# Editing a minibinder against an FHA domain-containing protein

The target is an FHA domain-containing protein from Spirochaetales.

Target sequence: MGFKYCKEGHVMDPSWKQCPVCLAPLRGWLVQLKDNLPGTVYTIHEGKSFIGSGADCEIRILDGNLSRQHAYMTIADSICSIVDLGNGALIKVNNCETVKTTLIDGDVIQLGDLSFKIKLL

Starting minibinder: SFEEIIEYLKDVIDRVKNGGLSDKEIEEIIRELFEILFYLEENGEDEEAEILIEVVEMLIRYLVRILDRRRRKEHQ

The predicted pose of the binder on its target:
Amino acid sequence: MGFKYCKEGHVMDPSWKQCPVCLAPLRGWLVQLKDNLPGTVYTIHEGKSFIGSGADCEIRILDGNLSRQHAYMTIADSICSIVDLGNGALIKVNNCETVKTTLIDGDVIQLGDLSFKIKLL
Amino acid sequence: SFEEIIEYLKDVIDRVKNGGLSDKEIEEIIRELFEILFYLEENGEDEEAEILIEVVEMLIRYLVRILDRRRRKEHQ
């Protein structure tokens, strides 16, 4: 038995008494853009979130040619940052290729073949 | 226009209160609400826009939670 799921469906270690995602405050959304219109919506929580196609990613995106672990996002002390992990196409923030940057509300992020707009609360 | 947005939000609120929305209908409403939200943030500069943004954000939060709970029940 490798993993279990909390009431909200987040994967967690069987030894944990509480889901760390549910305990972390909601901080915003990553909103996919399709033809400049909102598509799939992903939640963003306080702390570190891996982004990719892998089952162990907190933000799991299965379309768009993302690597299993493509990037990670960190929200701490009201600062949101994103870091490219070098496993696929380099991320873009506001059309600029980047390895690491701070994100602000309304930034447009390209991950693989997909574009997203970040909404931070 | 703000008038069109207000009428749409009233309609969403009524439909949410009455229940019976499918997952696909809720997904479409969430996308439309994000479209409105982004428009208001880019074009709204007054107190009315701020109020509408708060209403839209509240609706998005509520609807996303409904979908999350429904999808988890499907996996039980």
């Amino acid at each position: 038995m490798g993993f279990k799921y909390c009431k909200e469906g987040h994967v967690m270690d069987p030894s944990w008494k509480q889901c760390p995602v549910c305990l972390a405050p909601l901080r915003g959304w990553l909103v996919q853009l399709k033809d400049n219109l909102p598509g799939t919506v992903y939640t963003i929580h306080e702390g570190k979130s891996f982004i990719g196609s892998g089952a162990d990613c907190e933000i799991r995106i299965l379309d768009g040619n993302l690597s299993r672990q493509h990037a990670y996002m960190t929200i701490a002390d009201s600062i949101c940052s994103i870091v490219d992990l070098g496993n696929g196409a380099l991320i873009k923030v506001n059309n600029c290729e980047t390895v690491k940057t701070t994100l602000i509300d309304g930034d447009v992020i390209q991950l693989g073949d997909l574009s997203f707009k970040i909404k931070l609360l | 226009s703000f008038e069109e947005i207000i009428e749409y939000l009233k309609d969403v609120i009524d439909r949410v209160k009455n229940g019976g929305l499918s997952d696909k209908e809720i997904e479409e409403i969430i996308r439309e609400l994000f479209e409105i939200l982004f428009y208001l943030e880019e074009n709204g500069e007054d107190e009315e826009a701020e109020i509408l943004i708060e209403v839209v954000e509240m609706l998005i939060r509520y609807l996303v939670r409904i979908l999350d709970r429904r999808r988890r029940k499907e996996h039980q």

Every structure and binding effect described here is predicted by computation, not measured.

## 1. Phe38 to Val

Problem: Should we prioritize Phe38 to Val, in the binder's second helix, when choosing which binders to make?

Solution: No; predicted binding falls. Valine replaces an aromatic ring with a short, branched side chain less suited to helices. Neither the starting design nor the mutant docks convincingly, so contacts cannot explain the loss. The starting design remains the parent sequence, the one we edit next.

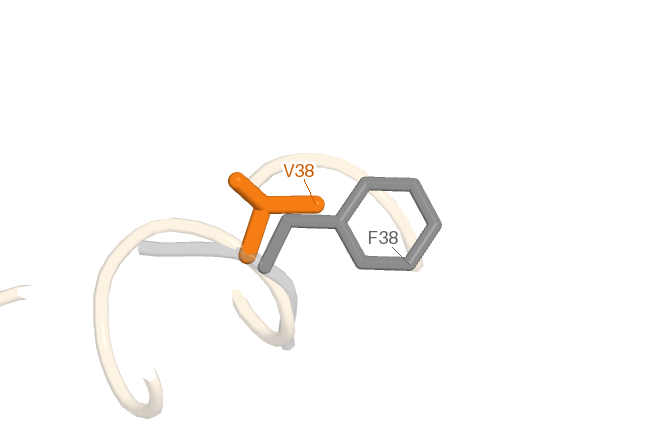
Phe38 to Val, with the old side chain gray and the new one orange; target residues, blue when drawn, are too distant to appear. Each close-up shows one of several predicted models, with close polar atoms joined by dashes; the description keeps to bonds found in a majority of the models.

## 2. Phe34 to Met

Problem: With Phe34 to Met, one turn earlier on that helix, is binding tightened or loosened?

Solution: Loosened, according to the prediction. Methionine is still hydrophobic, but it is flexible where the ring is flat and rigid. Shape may matter, though there is no reliable complex in which to check. We keep Phe34.

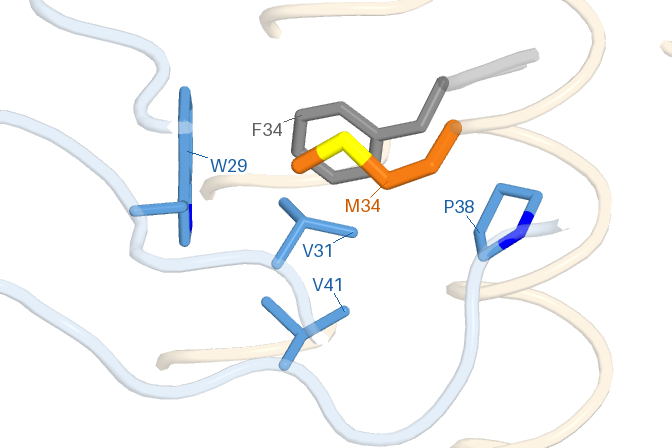
Phe34 to Met, with the target's Trp29, Val31, Pro38 and Val41.

## 3. Leu9 to Asn

Problem: What is your best estimate: does Leu9 to Asn, in the binder's first helix, strengthen, weaken or preserve binding?

Solution: It roughly preserves it, by this estimate. The polar asparagine makes no lasting contact with the target, which may be why losing a hydrophobic side chain here matters little. The parent sequence stands.

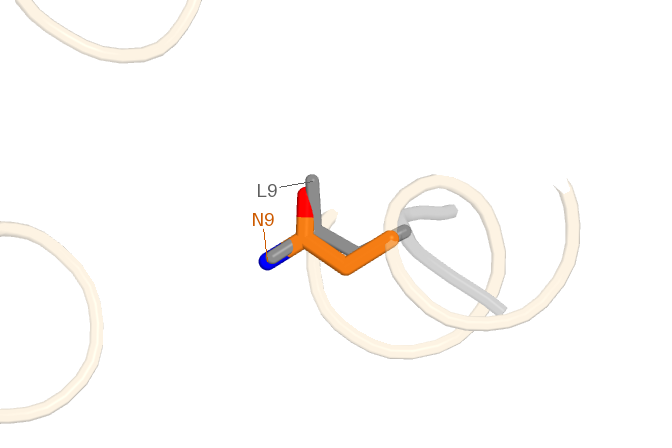
Leu9 to Asn, with no target residue near enough to draw.

## 4. Phe34 to Trp

Problem: Does a binder carrying Phe34 to Trp deserve priority?

Solution: No; binding is expected to fall. Tryptophan offers a larger aromatic surface, yet the binder's placement stays uncertain. Being aromatic is apparently not enough to stand in for phenylalanine, and we drop the edit.

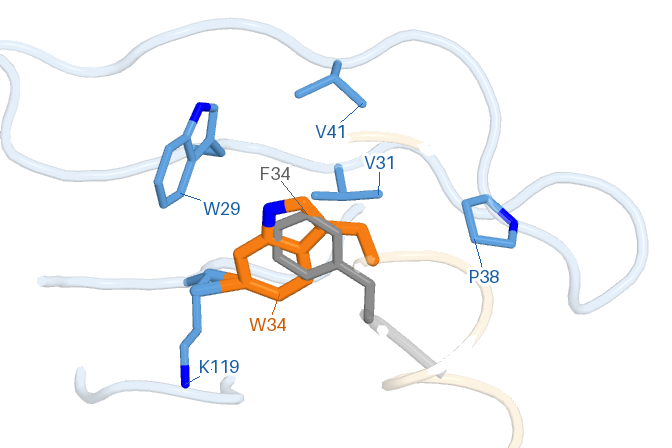
Phe34 to Trp, with the target's Trp29, Val31, Pro38, Val41 and Lys119.

## 5. Phe34 to His and Arg72 to Ser

Problem: With Phe34 to His and, near the end of the binder's third helix, Arg72 to Ser, is binding tightened or loosened?

Solution: Loosened, by the look of the prediction. Histidine brings a smaller, more polar ring, while serine removes a positive charge. We have no trustworthy contacts to compare and cannot divide the blame between simultaneous edits. Neither is kept.

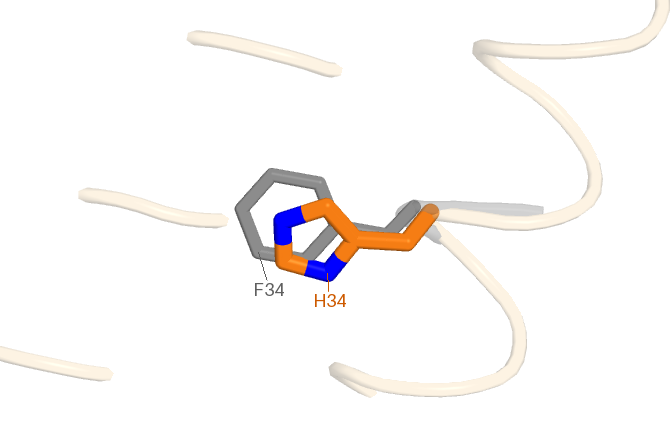
Phe34 to His, with no target residue close enough to show.

## 6. Arg61 to Asn

Problem: Would you expect Arg61 to Asn, in the binder's third helix, to strengthen, weaken or preserve binding?

Solution: Predicted binding is about the same. A long, charged side chain becomes short and neutral, and the binder still finds no definite place on the target. Arg61 stays.

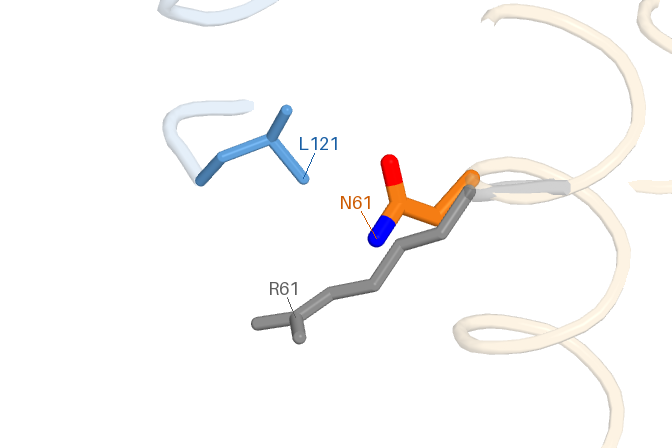
Arg61 to Asn, with the target's Leu121.

## 7. Glu57 to Thr

Problem: Should we prioritize Glu57 to Thr, also in the binder's third helix?

Solution: Yes; predicted binding rises sharply. Where the parent sequence has no dependable docking, this mutant settles with Thr57 against Trp29, on a strand of the target. Threonine is small and neutral and carries a methyl group, so it plausibly suits the neighborhood of an aromatic ring better than a charged glutamate that prefers water. This mutant becomes the parent sequence.

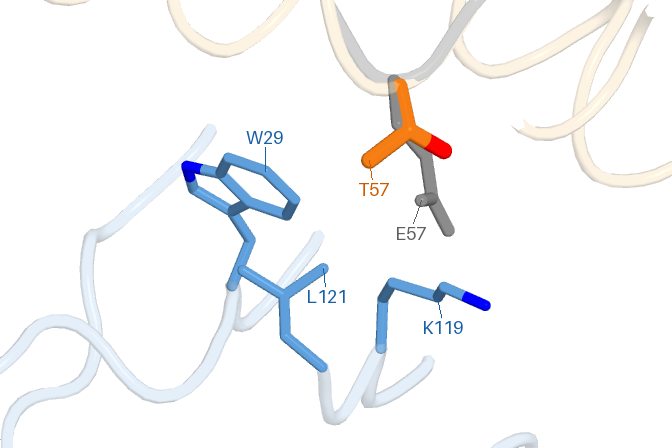
Glu57 to Thr, with the target's Trp29, Lys119 and Leu121.

## 8. Ile60 to Leu

Problem: With Ile60 to Leu, one turn further along, is binding tightened or loosened?

Solution: Seemingly neither, as modelled. Both hydrophobic isomers rest against the target's Trp29. Elsewhere, the binder's Ile30, Phe34 and Arg61 gain contacts with the target's Val41, Lys119 and Leu121, respectively, while Thr57 leaves target Trp29 and Arg61 leaves target Leu26. These exchanges may cancel out. We retain Ile60.

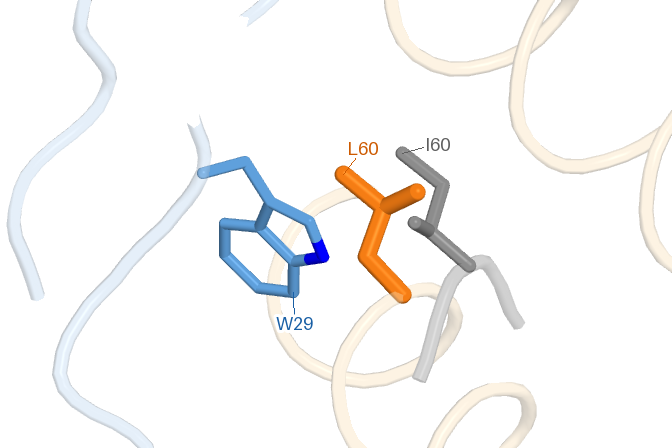
Ile60 to Leu, with the target's Trp29.

## 9. Phe38 to Ala

Problem: Does changing the binder's Phe38 to Ala strengthen, weaken or preserve binding?

Solution: It weakens it greatly, by this estimate. In the parent sequence, the ring lies against the target's Val31, Pro38 and Lys117. Alanine's lone methyl group probably cannot cover that surface, and the mutant no longer docks reliably. The earlier loss with valine also fits a need for a large side chain here. Phe38 stays.

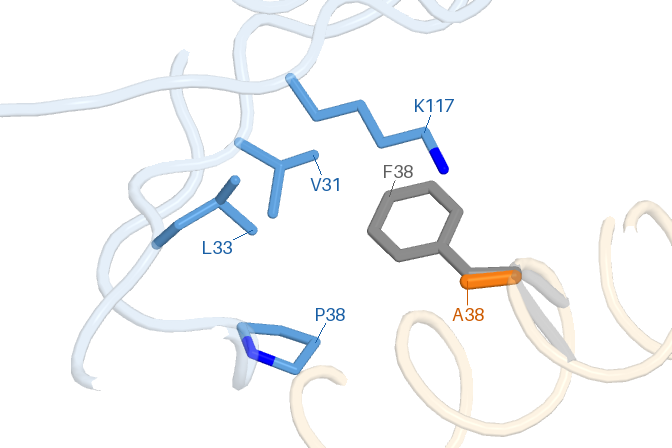
Phe38 to Ala, overlaid on the parent complex, with the target's Val31, Leu33, Pro38 and Lys117.

## 10. Asp23 to Asn

Problem: Is Asp23 to Asn, at the start of the binder's second helix, worth prioritizing?

Solution: Yes; computed binding rises. Neither side chain touches the target consistently. The binder's Arg61 gains a contact with the target's Leu121, but that also appears with Ile60 to Leu without a net benefit, so the contacts do not clearly explain the result. Removing a negative charge may help indirectly. Asn23 joins Thr57 in the parent sequence.

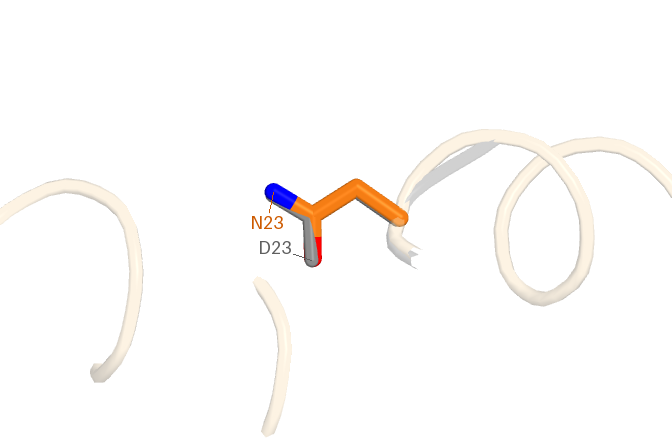
Asp23 to Asn, with no target residue within drawing distance.

## 11. Phe34 to Ile

Problem: With the binder's Phe34 changed to Ile, is binding tightened or loosened?

Solution: Much loosened, the prediction says. Phe34 nestles among the target's Trp29, Val31, Pro38 and Val41, whereas the isoleucine mutant has no well-defined binding position. Isoleucine is also strongly hydrophobic, so the patch probably favors the size and flatness of a phenyl ring. That reading agrees with the methionine, tryptophan and histidine mutants. We keep Phe34.

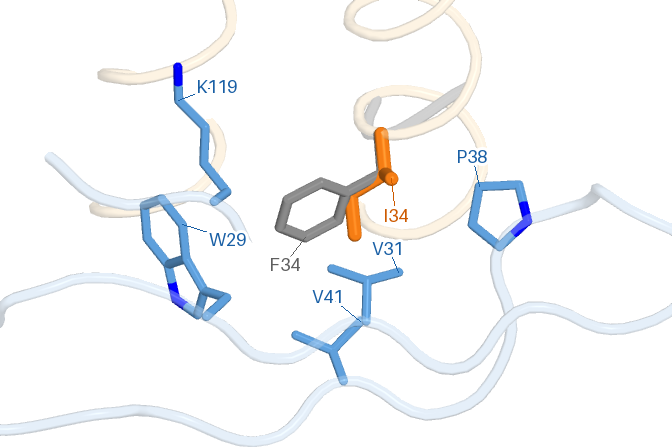
Phe34 to Ile, overlaid on the parent complex, with the target's Trp29, Val31, Pro38, Val41 and Lys119.

## 12. Glu35 to Met

Problem: What is your estimate for Glu35 to Met, in the binder's second helix: stronger, weaker or preserved binding?

Solution: Roughly preserved, by this calculation. Glutamate touches the target's Leu37 and Pro38; methionine keeps only Pro38, and the binder's Arg61 loses the target's Leu121. A more hydrophobic side chain seems to offer little when it finds no extra surface to cover. Glu35 stays.

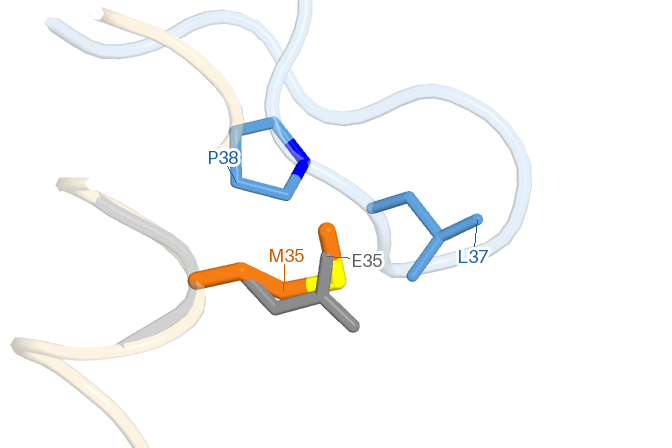
Glu35 to Met, with the target's Leu37 and Pro38.

## 13. Ile60 to Glu and Asp68 to Glu

Problem: Should we prioritize Ile60 to Glu together with Asp68 to Glu, both in the binder's third helix?

Solution: No; predicted binding falls steeply. In the parent sequence, Ile60 leans on the target's Trp29 and Asp68 has no stable partner on the target. The mutant cannot be placed with confidence. Putting a charge against the tryptophan ring seems a likelier cause than lengthening an existing acid, but this pair does not isolate either. The parent sequence is unchanged.

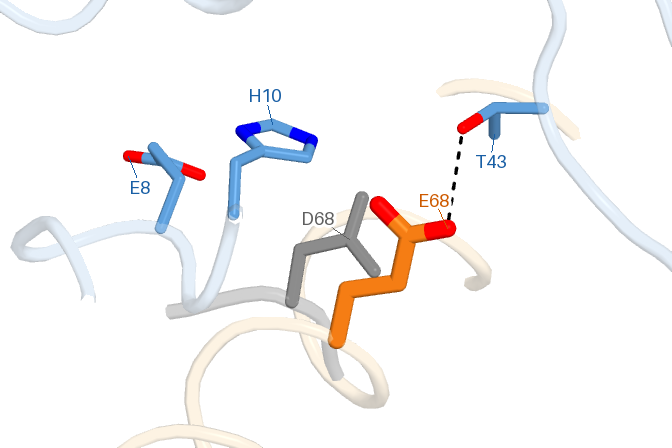
Asp68 to Glu, with the target's Glu8, His10 and Thr43.

## 14. Arg31 to Asn and Ile60 to His

Problem: With Arg31 to Asn in the binder's second helix and Ile60 to His in its third, is binding tightened or loosened?

Solution: Greatly loosened, as computed. Arg31 lies along the target's Pro38 and Gly39, and Ile60 against its Trp29; after the edits, no convincing complex emerges. Asparagine may lack the reach, histidine may be too polar, or both. Neither edit goes forward.

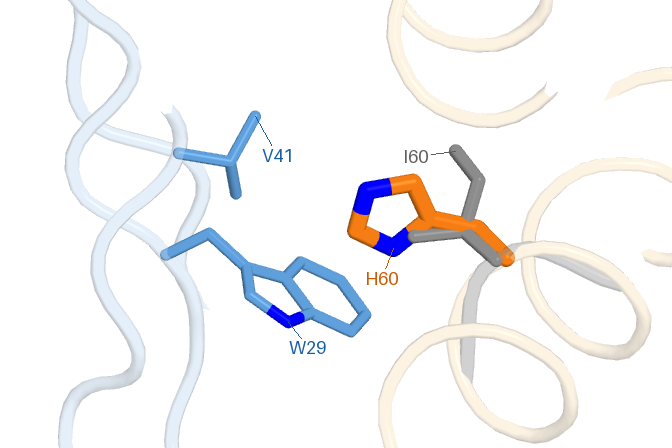
Ile60 to His, overlaid on the parent complex, with the target's Trp29 and Val41.

## 15. Val64 to Ser and Asp68 to Glu

Problem: Do Val64 to Ser and Asp68 to Glu, together in the binder's third helix, strengthen, weaken or preserve binding?

Solution: They strengthen it greatly, by this estimate. Val64 only presses against the target's Trp29, whereas Ser64 forms a hydrogen bond with it. Glu68, one carbon longer than the unengaged aspartate, hydrogen-bonds to the target's His45. The binder also shifts, bringing its Ile30 against the target's Val41.

The new polar pairings plausibly secure the helix, though neither edit can claim the gain alone. Since Glu68 is compatible with improvement here, Glu60 looks more suspect in mutant 13. Both edits enter the parent sequence.

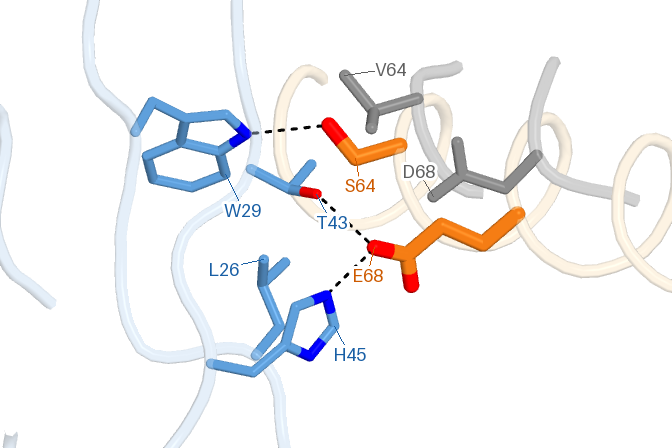
Val64 to Ser and Asp68 to Glu, with the target's Leu26, Trp29, Thr43 and His45.

## 16. Arg61 to Ile

Problem: Should a binder with Arg61 to Ile move up our queue?

Solution: There is no particular reason; predicted binding is about the same. Isoleucine keeps arginine's contacts with the target's Trp29 and Leu121 and adds its Pro20. The binder repositions: its Lys17 forms a salt bridge with target Asp13, and its Val55 and Met58 meet target Phe3 and Val11, respectively. Added contacts evidently need not mean a better prediction. We keep Arg61.

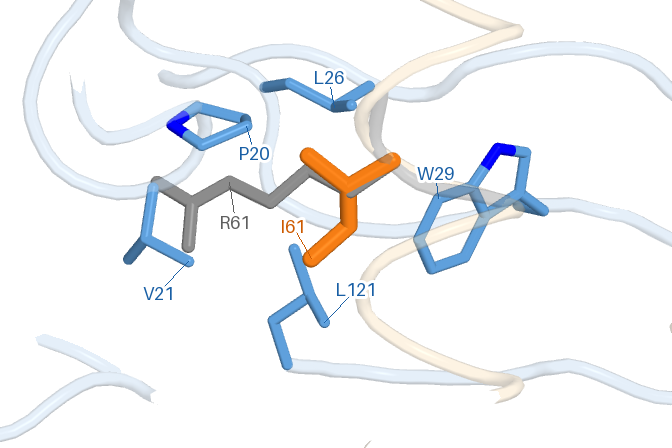
Arg61 to Ile, with the target's Pro20, Val21, Leu26, Trp29 and Leu121.

## What this target wants from a binder

The best design is mutant 15, carrying Asp23 to Asn, Glu57 to Thr, Val64 to Ser and Asp68 to Glu. It is predicted to bind far better than the start, with a confidently modelled interface.

Final sequence: SFEEIIEYLKDVIDRVKNGGLSNKEIEEIIRELFEILFYLEENGEDEEAEILIEVVTMLIRYLSRILERRRRKEHQ

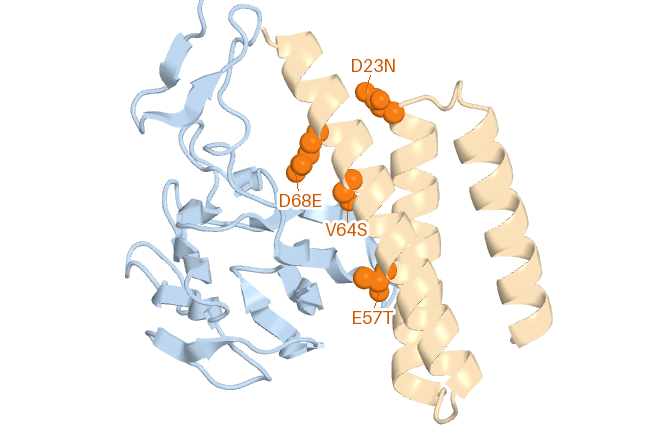
The whole final complex, with the target pale blue, the binder pale orange and the side chains that differ from the start as orange spheres.

The predictions favor a binder whose second and third helices cover the target's strands around Trp29, Val31 and Pro38. On the second helix, they favor phenylalanine at both 34 and 38. Around these rings, the binder's Ile30, Arg31, Glu35 and Leu37 add packing. Its Glu41 and Glu42 form salt bridges with the target's Lys119 and Lys117, respectively, although Glu41 also sits near the like-charged target Asp105, and neither glutamate is tested by an edit.

On the third helix, the predictions favor isoleucine or leucine at 60 against the target's Trp29, and the pair Ser64 and Glu68 for hydrogen bonds to its Trp29 and His45. They also prefer neutral Thr57 and Asn23 to the original acids, although neither is among the final interface contacts. Binder positions 35 and 61 tolerate the replacements tried.

The predictions argue against reshaping the binder's Phe34, shrinking its Phe38 and, less certainly because the evidence comes from paired edits, shortening its Arg31 or placing a charged or polar side chain at position 60.